Client: My starting design is a nanobody against the regulatory protein PchR from Cyanophyceae, possibly just one domain of it. How does it sit?

Target: MHQVVQQILNCPYQGLTRRLYLESKAIELIALRLDPSFDKKFPDGILKLRSDDVDRLQHAKDILLKDLENPPSLLKLAQQVGLNDYKLKRGFKQLFGTTVFGYLHDYRMQQAYQLLEVEELNITEVSLQVGYNSLSSFNRAFKKKFGINPSKLSN

Nanobody: EVQLLESGGGLVQAGDSLRLSCAASGRTFSIYAMGWFRQAPGKEREFVAAINRGGDSTYYADSVKGRFTISRDNAKNTVYLQMNSLKPEDTAIYYCAALPFDISGGVWTEYAAAYWGQGTQVTVSS

Structure prediction before any mutation:
Amino acid sequence: MHQVVQQILNCPYQGLTRRLYLESKAIELIALRLDPSFDKKFPDGILKLRSDDVDRLQHAKDILLKDLENPPSLLKLAQQVGLNDYKLKRGFKQLFGTTVFGYLHDYRMQQAYQLLEVEELNITEVSLQVGYNSLSSFNRAFKKKFGINPSKLSN
Amino acid sequence: EVQLLESGGGLVQAGDSLRLSCAASGRTFSIYAMGWFRQAPGKEREFVAAINRGGDSTYYADSVKGRFTISRDNAKNTVYLQMNSLKPEDTAIYYCAALPFDISGGVWTEYAAAYWGQGTQVTVSS
Repeated sequence: MHQVVQQILNCPYQGLTRRLYLESKAIELIALRLDPSFDKKFPDGILKLRSDDVDRLQHAKDILLKDLENPPSLLKLAQQVGLNDYKLKRGFKQLFGTTVFGYLHDYRMQQAYQLLEVEELNITEVSLQVGYNSLSSFNRAFKKKFGINPSKLSN
Repeated sequence: EVQLLESGGGLVQAGDSLRLSCAASGRTFSIYAMGWFRQAPGKEREFVAAINRGGDSTYYADSVKGRFTISRDNAKNTVYLQMNSLKPEDTAIYYCAALPFDISGGVWTEYAAAYWGQGTQVTVSS
């Protein structure tokens, strides 16, 4: 879309070839505009979300957080809420400020922090409860997110 | 779970200043970015200001930039909104919100918030 517009402005051809090239780009722009999600991309890449799209994206968030150990794939999540892959990815980031699995990652870390701070669970139990298979991966992610080791909270 | 309670709203004259406070209960205040949103009658709730967990980065809506200042005190579990040079169009219910991640650019919508306060009314008369 930005690329198609740049190709038109930077057209390297002259004569009949130029005309054919620009006609093909015009057809390409028409095809892209017929895609329901594309119209929302031309104004600076902002996806225009209808109210039913917002509801579906909120439902996607709820499904994503329902089981931290076994989250759905992006494809399955999109199918469950009735969005295409593009609208799920871009719409989710637009509404919630981060990617689908970035949101899950942040939520897992915040749940881990709360559990370590107020529950009498050890670090291994917390890591498993928030969906990590590897304690070393959990410890690394936790320290990256919060700047401290999980052990600082689990006294 | 975080509980948020706003205070400091009221009726003021155009040009006046007002300071809103948001007290958070719960031990997890310091792990959230915090924000202020507002909703005028008949309008959608809109972003006003946000501050990252450490207080090192702040963000403002264009309509309030230069007039409003967000700050936080993690020791007191409190976030503040200093509102200077108030205008009648600033009249709204102001909501404190806890955001589940630090803000690094992107869209600041009400859907990004994990927890909300009950709101405090600010009315600016001309």

Consultant: With each chain numbered sequentially, CDR1 residues R27, T28, I31 and Y32 lie against target Q110, Y113, Q114, E117 and F146. R53 in CDR2 hydrogen-bonds to the target's K145 backbone. CDR3 spans from target Y103, D106 and Q110 to a patch around L95 and F96. Every structure and binding outcome here is a computed prediction, not a measurement.

Client: The first trial is A112N, at a CDR3 alanine resting against target F96. Is the variant predicted to bind more tightly or more loosely?

Consultant: More loosely, by prediction, so the starting design stays. No reliable pose emerges. A larger, polar side chain probably suits this spot beside an aromatic ring poorly.

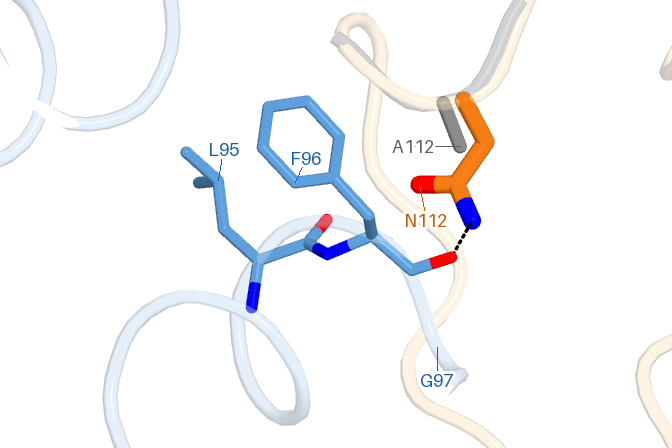
Binder edit A112N, with the old side chain gray, the new one orange, and target L95, F96 and G97 blue. Dashes in these pictures mark polar contacts in a single prediction; the text counts only contacts that most of the models share.

Client: Explain what A114Q does. This CDR3 alanine has no consistent target contact.

Consultant: It enhances predicted binding and is carried forward. The glutamine grazes target Y107 and Q110, while binder R53 now sits near the like-charged target K145. Longer reach may help, though such light contacts hardly explain the gain.

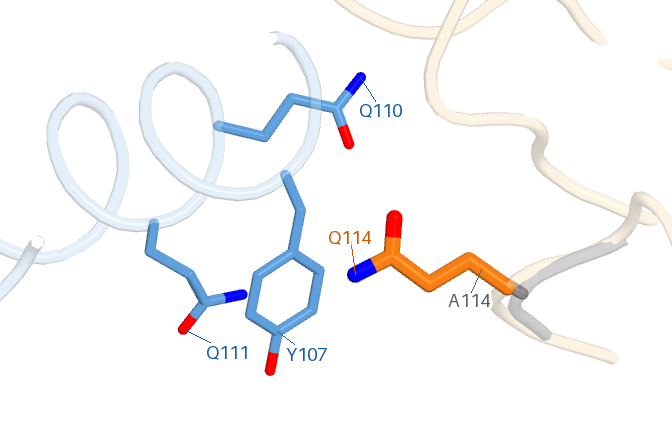
Binder edit A114Q with target Y107, Q110 and Q111.

Client: Y111 in CDR3 nestles against target V54, Q58, L95 and F96. Might Y111W be expected to bind more poorly?

Consultant: Yes, poorer binding is expected than for the best design so far, so tyrosine stays. The variant cannot be placed with confidence. Tryptophan is also aromatic, so this patch may be selective about size and shape.

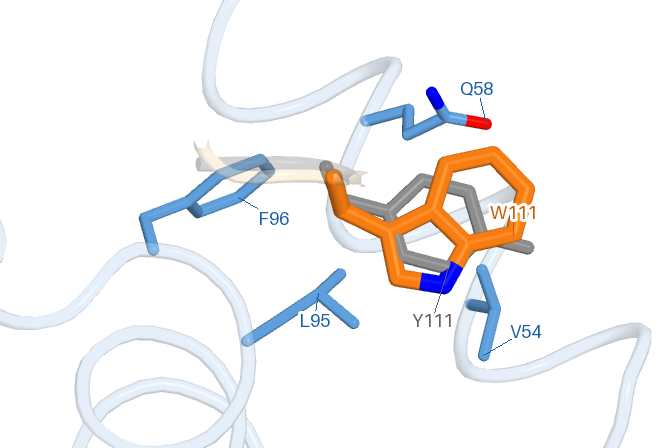
Binder edit Y111W with target V54, Q58, L95 and F96.

Client: What happens to predicted affinity with F101S? This CDR3 phenylalanine lies across target G97, T98, Y103 and D106.

Consultant: Predicted affinity holds about steady, and the edit is not kept. Serine hydrogen-bonds to target D106 and K145. Binder D102 gains a salt bridge to K145 but approaches the like-charged D106. Binder P100 loses its backbone hydrogen bond to target Q110, and binder R53 its charge proximity to K145. The polar gains plausibly offset the losses.

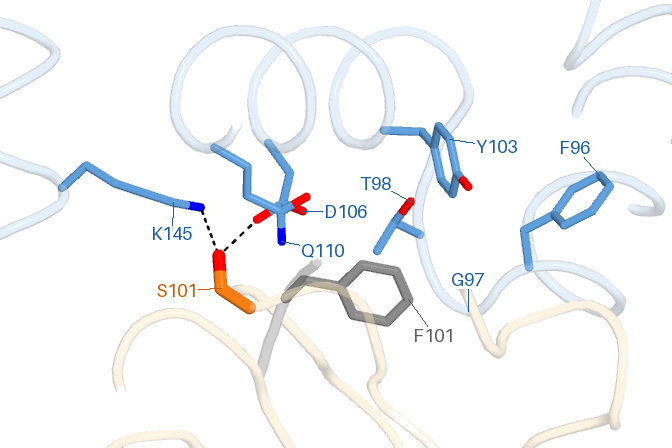
Binder edit F101S with target T98, Y103, D106 and K145.

Client: I31 in CDR1 contacts target Q110, Y113 and F146, with a backbone hydrogen bond to Q110. Is modelled binding tighter or looser with I31M?

Consultant: Looser in the prediction, so isoleucine stays. Methionine keeps target Y113 and F146 but loses Q110. Binder T109 gains packing against target L95, while binder F101 leaves target G97. Compact, branched isoleucine may seat the loop better than a flexible chain does.

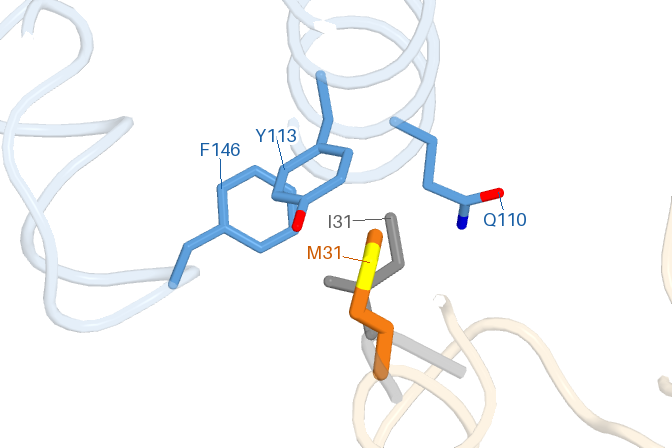
Binder edit I31M with target Q110, Y113 and F146.

Client: Explain what A112N does with A114Q present. The binder's alanine still rests on target F96.

Consultant: It impairs predicted binding again and is dropped. With no dependable pose, the new contacts are unknown, but the repeat suggests a local mismatch that A114Q does not relieve.

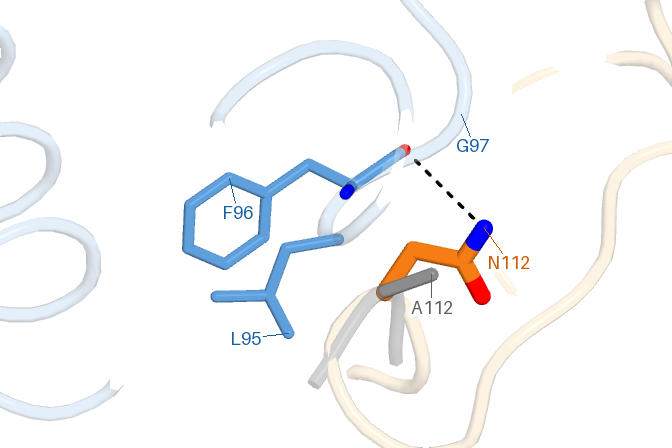
Binder edit A112N with target L95, F96 and G97.

Client: Might Y111K be expected to bind more poorly? It replaces the binder's ring against target V54, Q58, L95 and F96.

Consultant: Yes, far poorer binding is expected, and tyrosine stays. No trustworthy pose results. The likely cost is trading a broad aromatic face for a charged, flexible chain on a mostly hydrophobic patch.

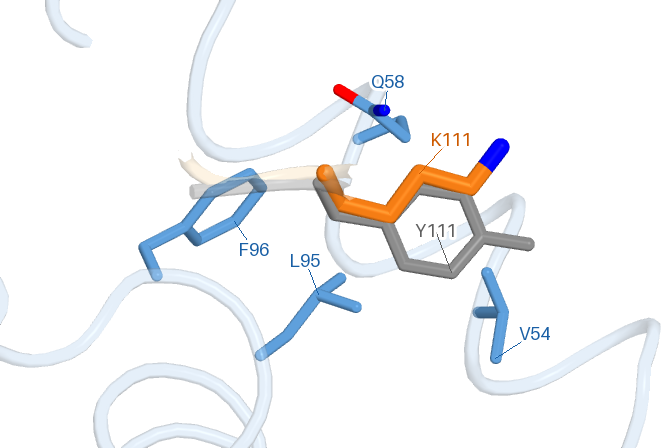
Binder edit Y111K with target V54, Q58, L95 and F96.

Client: What happens to computed affinity with L99F/P100I/F101S in CDR3? L99 brushes target Q110, the P100 backbone hydrogen-bonds to target Q110 and K145, and F101 covers target G97, T98, Y103 and D106.

Consultant: Predicted affinity rises, and all three edits join the best design so far. F99 still only brushes Q110. I100 fits against target Y103, D106, Y107 and Q110, keeping the backbone bond to Q110, and S101 hydrogen-bonds to D106. Binder I103 and T109 gain packing against target G97 and L95, respectively. Isoleucine may supply the nonpolar surface that serine gives up, but the credit belongs to the combination.

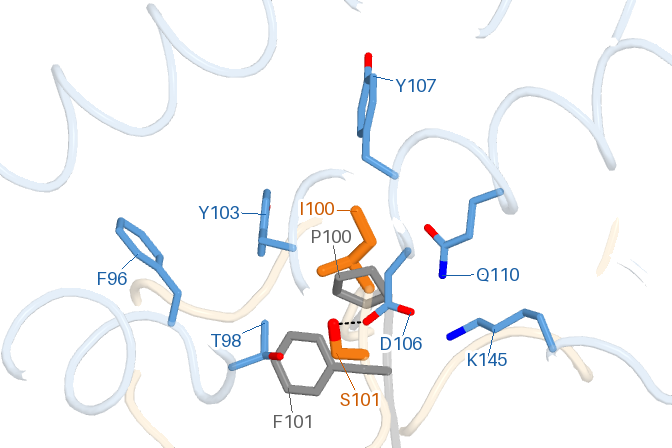
Binder edits P100I/F101S with target Y103, D106, Y107 and Q110.

Client: Is predicted binding tighter or looser with R27Y/I100P/T109V? Binder R27 skims target E117 and V118, I100 contacts target Y103, D106, Y107 and Q110, and T109 touches target L95 and hydrogen-bonds to its backbone.

Consultant: Much looser, by prediction, so none is kept. The pose is unresolved. Valine lacks threonine's hydrogen-bonding hydroxyl, and proline may forfeit isoleucine's packing, but the effects of the three edits cannot be separated.

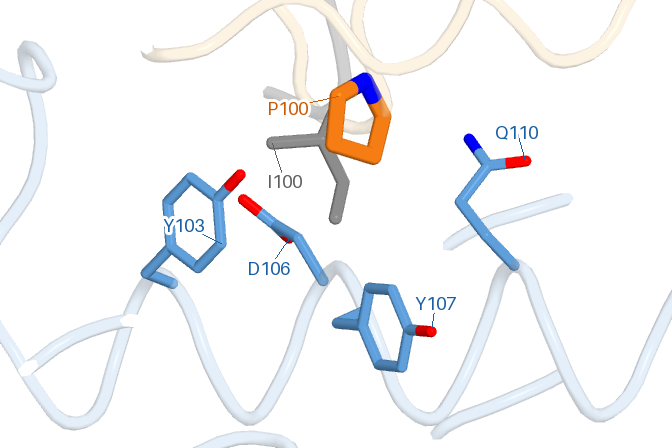
Binder edit I100P with target Y103, D106, Y107 and Q110.

Client: Explain what I31M/Y32L/I100L does. All three binder residues touch target Q110. I31 also meets target Y113 and F146, Y32 hydrogen-bonds to target Q114, and I100 meets target Y103, D106 and Y107.

Consultant: It impairs modelled binding and is set aside. M31 loses Q110, while L32 only grazes it and loses the bond to target Q114. L100 keeps its packing partners, but its backbone bond moves from Q110 to target K145. Binder T28 gains a hydrogen bond to Q110, and binder Q114 engages target Y103 and Y107. The CDR1 losses may outweigh these gains, consistent with I31M alone.

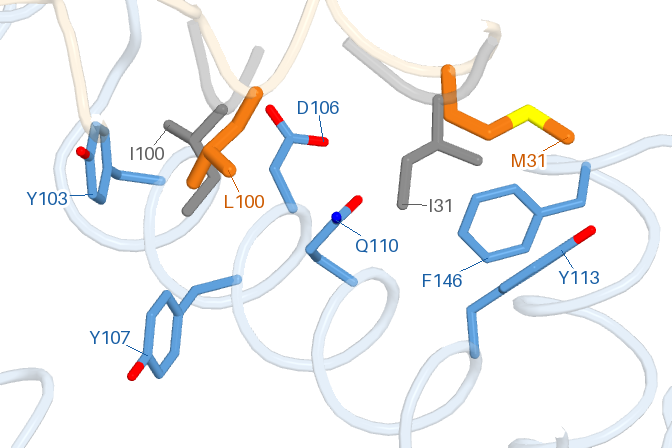
Binder edits I31M/I100L with target Y103, Y107, Q110, Y113 and F146.

Client: Might I100P/I103P/A112S be expected to bind more poorly? In CDR3, I100 sits against target Y103, D106, Y107 and Q110, I103 against target G97, and A112 against target F96.

Consultant: Yes, much poorer binding is expected, so the best design so far stands. There is no convincing pose to inspect. Two prolines could distort the loop, and serine adds polarity beside F96, but no single edit can be blamed.

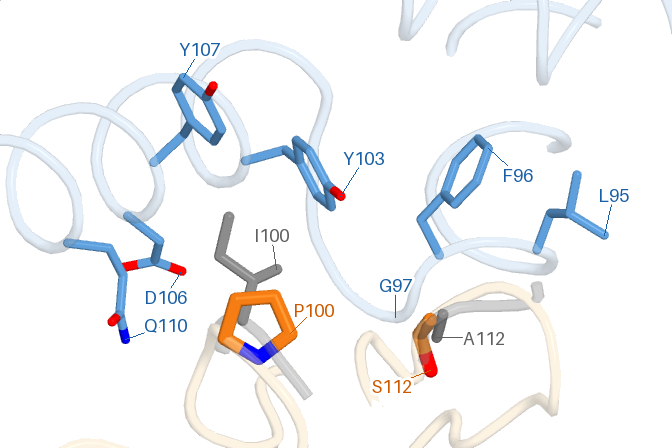
Binder edits I100P/A112S with target F96, Y103, D106, Y107 and Q110.

Client: What happens to predicted affinity with S104P, at a CDR3 serine with no lasting target contact?

Consultant: Computed affinity stays about level, and serine is retained. Proline makes no stable contact either, so the loop seems to tolerate stiffening here without benefiting from it.

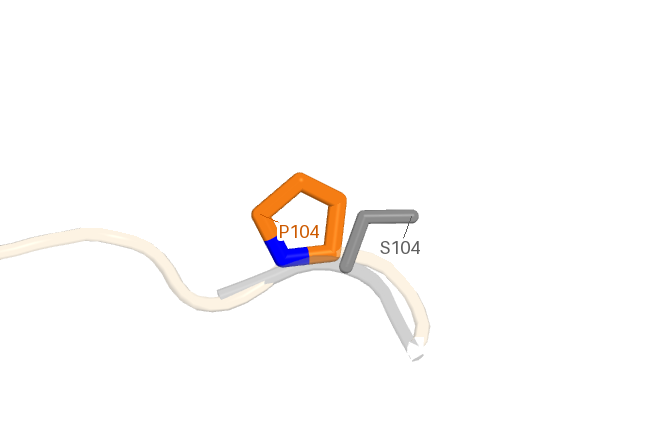
Binder edit S104P, with no target residue near enough to draw.

Client: V107 in CDR3 lightly touches target Q94 and G97. Is V107G predicted to bind more tightly or more loosely?

Consultant: More tightly, by prediction, making it the best design so far. Glycine skims target Q94, F96 and G97, and binder I100 gains a backbone hydrogen bond to target K145. Removing a branched side chain may let the loop settle, an indirect benefit given how little glycine itself touches.

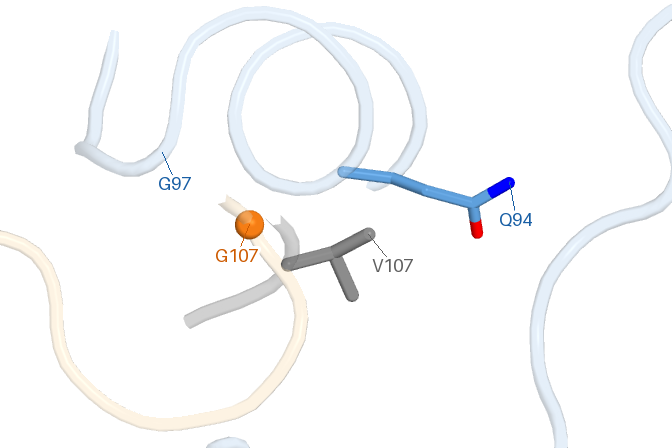
Binder edit V107G with target Q94 and G97.

Client: Explain what A112L does where the binder's alanine meets target F96.

Consultant: It greatly impairs predicted binding, so alanine stays. The variant has no reliable placement. Since hydrophobic leucine and polar asparagine both fare badly, limited room is a likelier explanation than polarity alone.

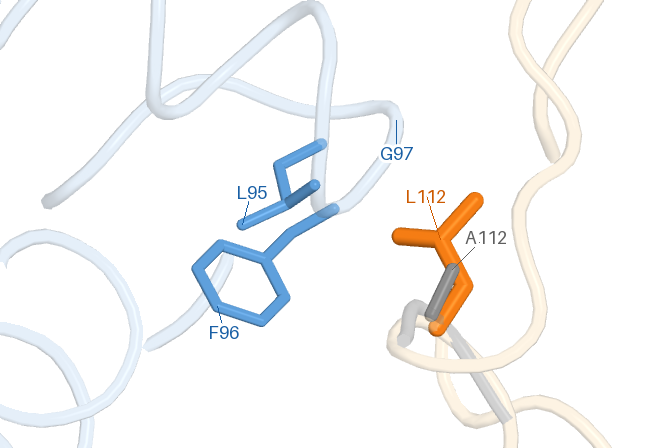
Binder edit A112L, laid onto the earlier design's pose, with target L95, F96 and G97.

Client: Might T28V/S104T/Y111K be expected to bind more poorly? Binder T28 leans on target Y113, S104 has no regular partner, and Y111 covers target V54, Q58, L95 and F96.

Consultant: Yes, far poorer binding is expected, and none is kept. V28 retains Y113 and adds target E117, while T104 stays unengaged. K111 reaches L95 and F96 but loses V54 and Q58. That loss probably matters most, since Y111K alone is also a large predicted setback.

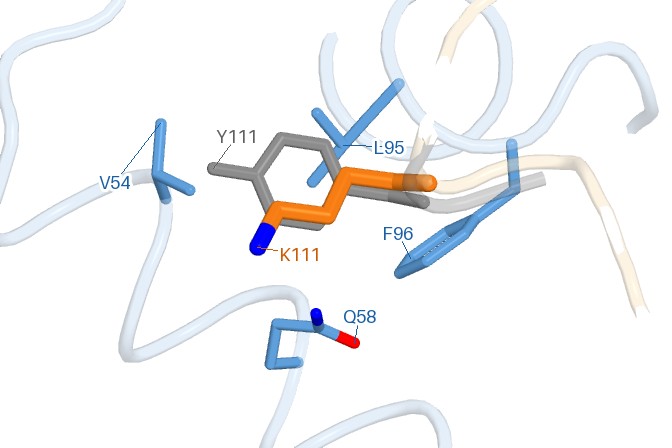
Binder edit Y111K with target V54, Q58, L95 and F96.

Client: What happens to modelled affinity with I31Y/S104P/Y111E? Binder I31 contacts target Q110, Y113 and F146, S104 has no steady partner, and Y111 contacts target V54, Q58, L95 and F96.

Consultant: Predicted affinity falls sharply, and the edits are dropped. No credible pose emerges. Glutamate puts charge on a hydrophobic patch, and tyrosine may crowd the CDR1 site, though neither is tested alone. S104P by itself makes little difference in its earlier trial.

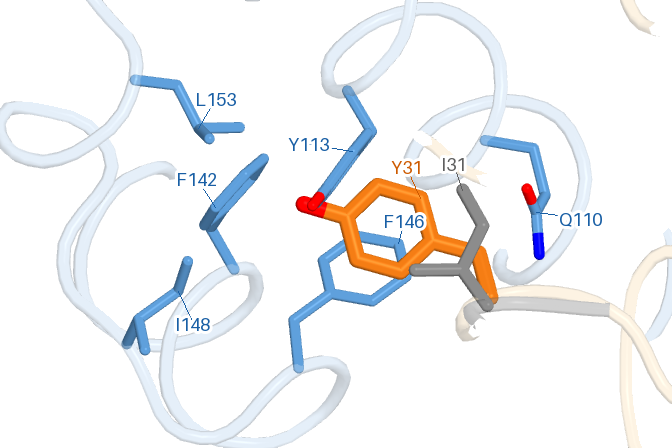
Binder edit I31Y, laid onto the earlier design's pose, with target Q110, Y113 and F146.

Client: Which design comes out best overall?

Consultant: The one carrying L99F/P100I/F101S/V107G/A114Q. It is predicted to bind far better than the start, with moderate confidence in its modelled interface.

Final design: EVQLLESGGGLVQAGDSLRLSCAASGRTFSIYAMGWFRQAPGKEREFVAAINRGGDSTYYADSVKGRFTISRDNAKNTVYLQMNSLKPEDTAIYYCAAFISDISGGGWTEYAAQYWGQGTQVTVSS

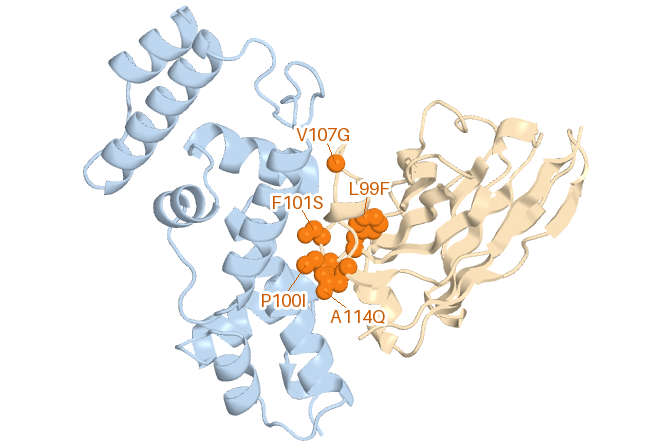
The whole final complex, with the target pale blue, the binder pale orange, and side chains that differ from the start as orange spheres.

Client: What does this target want from a binder?

Consultant: On the target patch of V54, Q58, L95 and F96, the predictions favor tyrosine at binder position 111 and a small alanine at 112, with binder T109 hydrogen-bonding to the L95 backbone.

Along target Y103, D106, Y107 and Q110, they favor nonpolar packing from binder I100 and a hydrogen bond from S101 to D106, as a set with F99. They also favor glycine at binder position 107 and glutamine at 114, which hydrogen-bonds to target Y103 in the final model.

In CDR1, they favor branched I31 against target Q110, Y113 and F146. Around it, binder Y32 hydrogen-bonds to target Q114, T28 rests on target Y113, and R27 forms a salt bridge with target E117, though no trial isolates these three.

The predictions argue against charge or a larger ring at binder position 111, added bulk at 112, and methionine at 31. Proline edits at 100 and 103, and losing the hydroxyl at 109, are suspect too, but that evidence comes only from combined edits.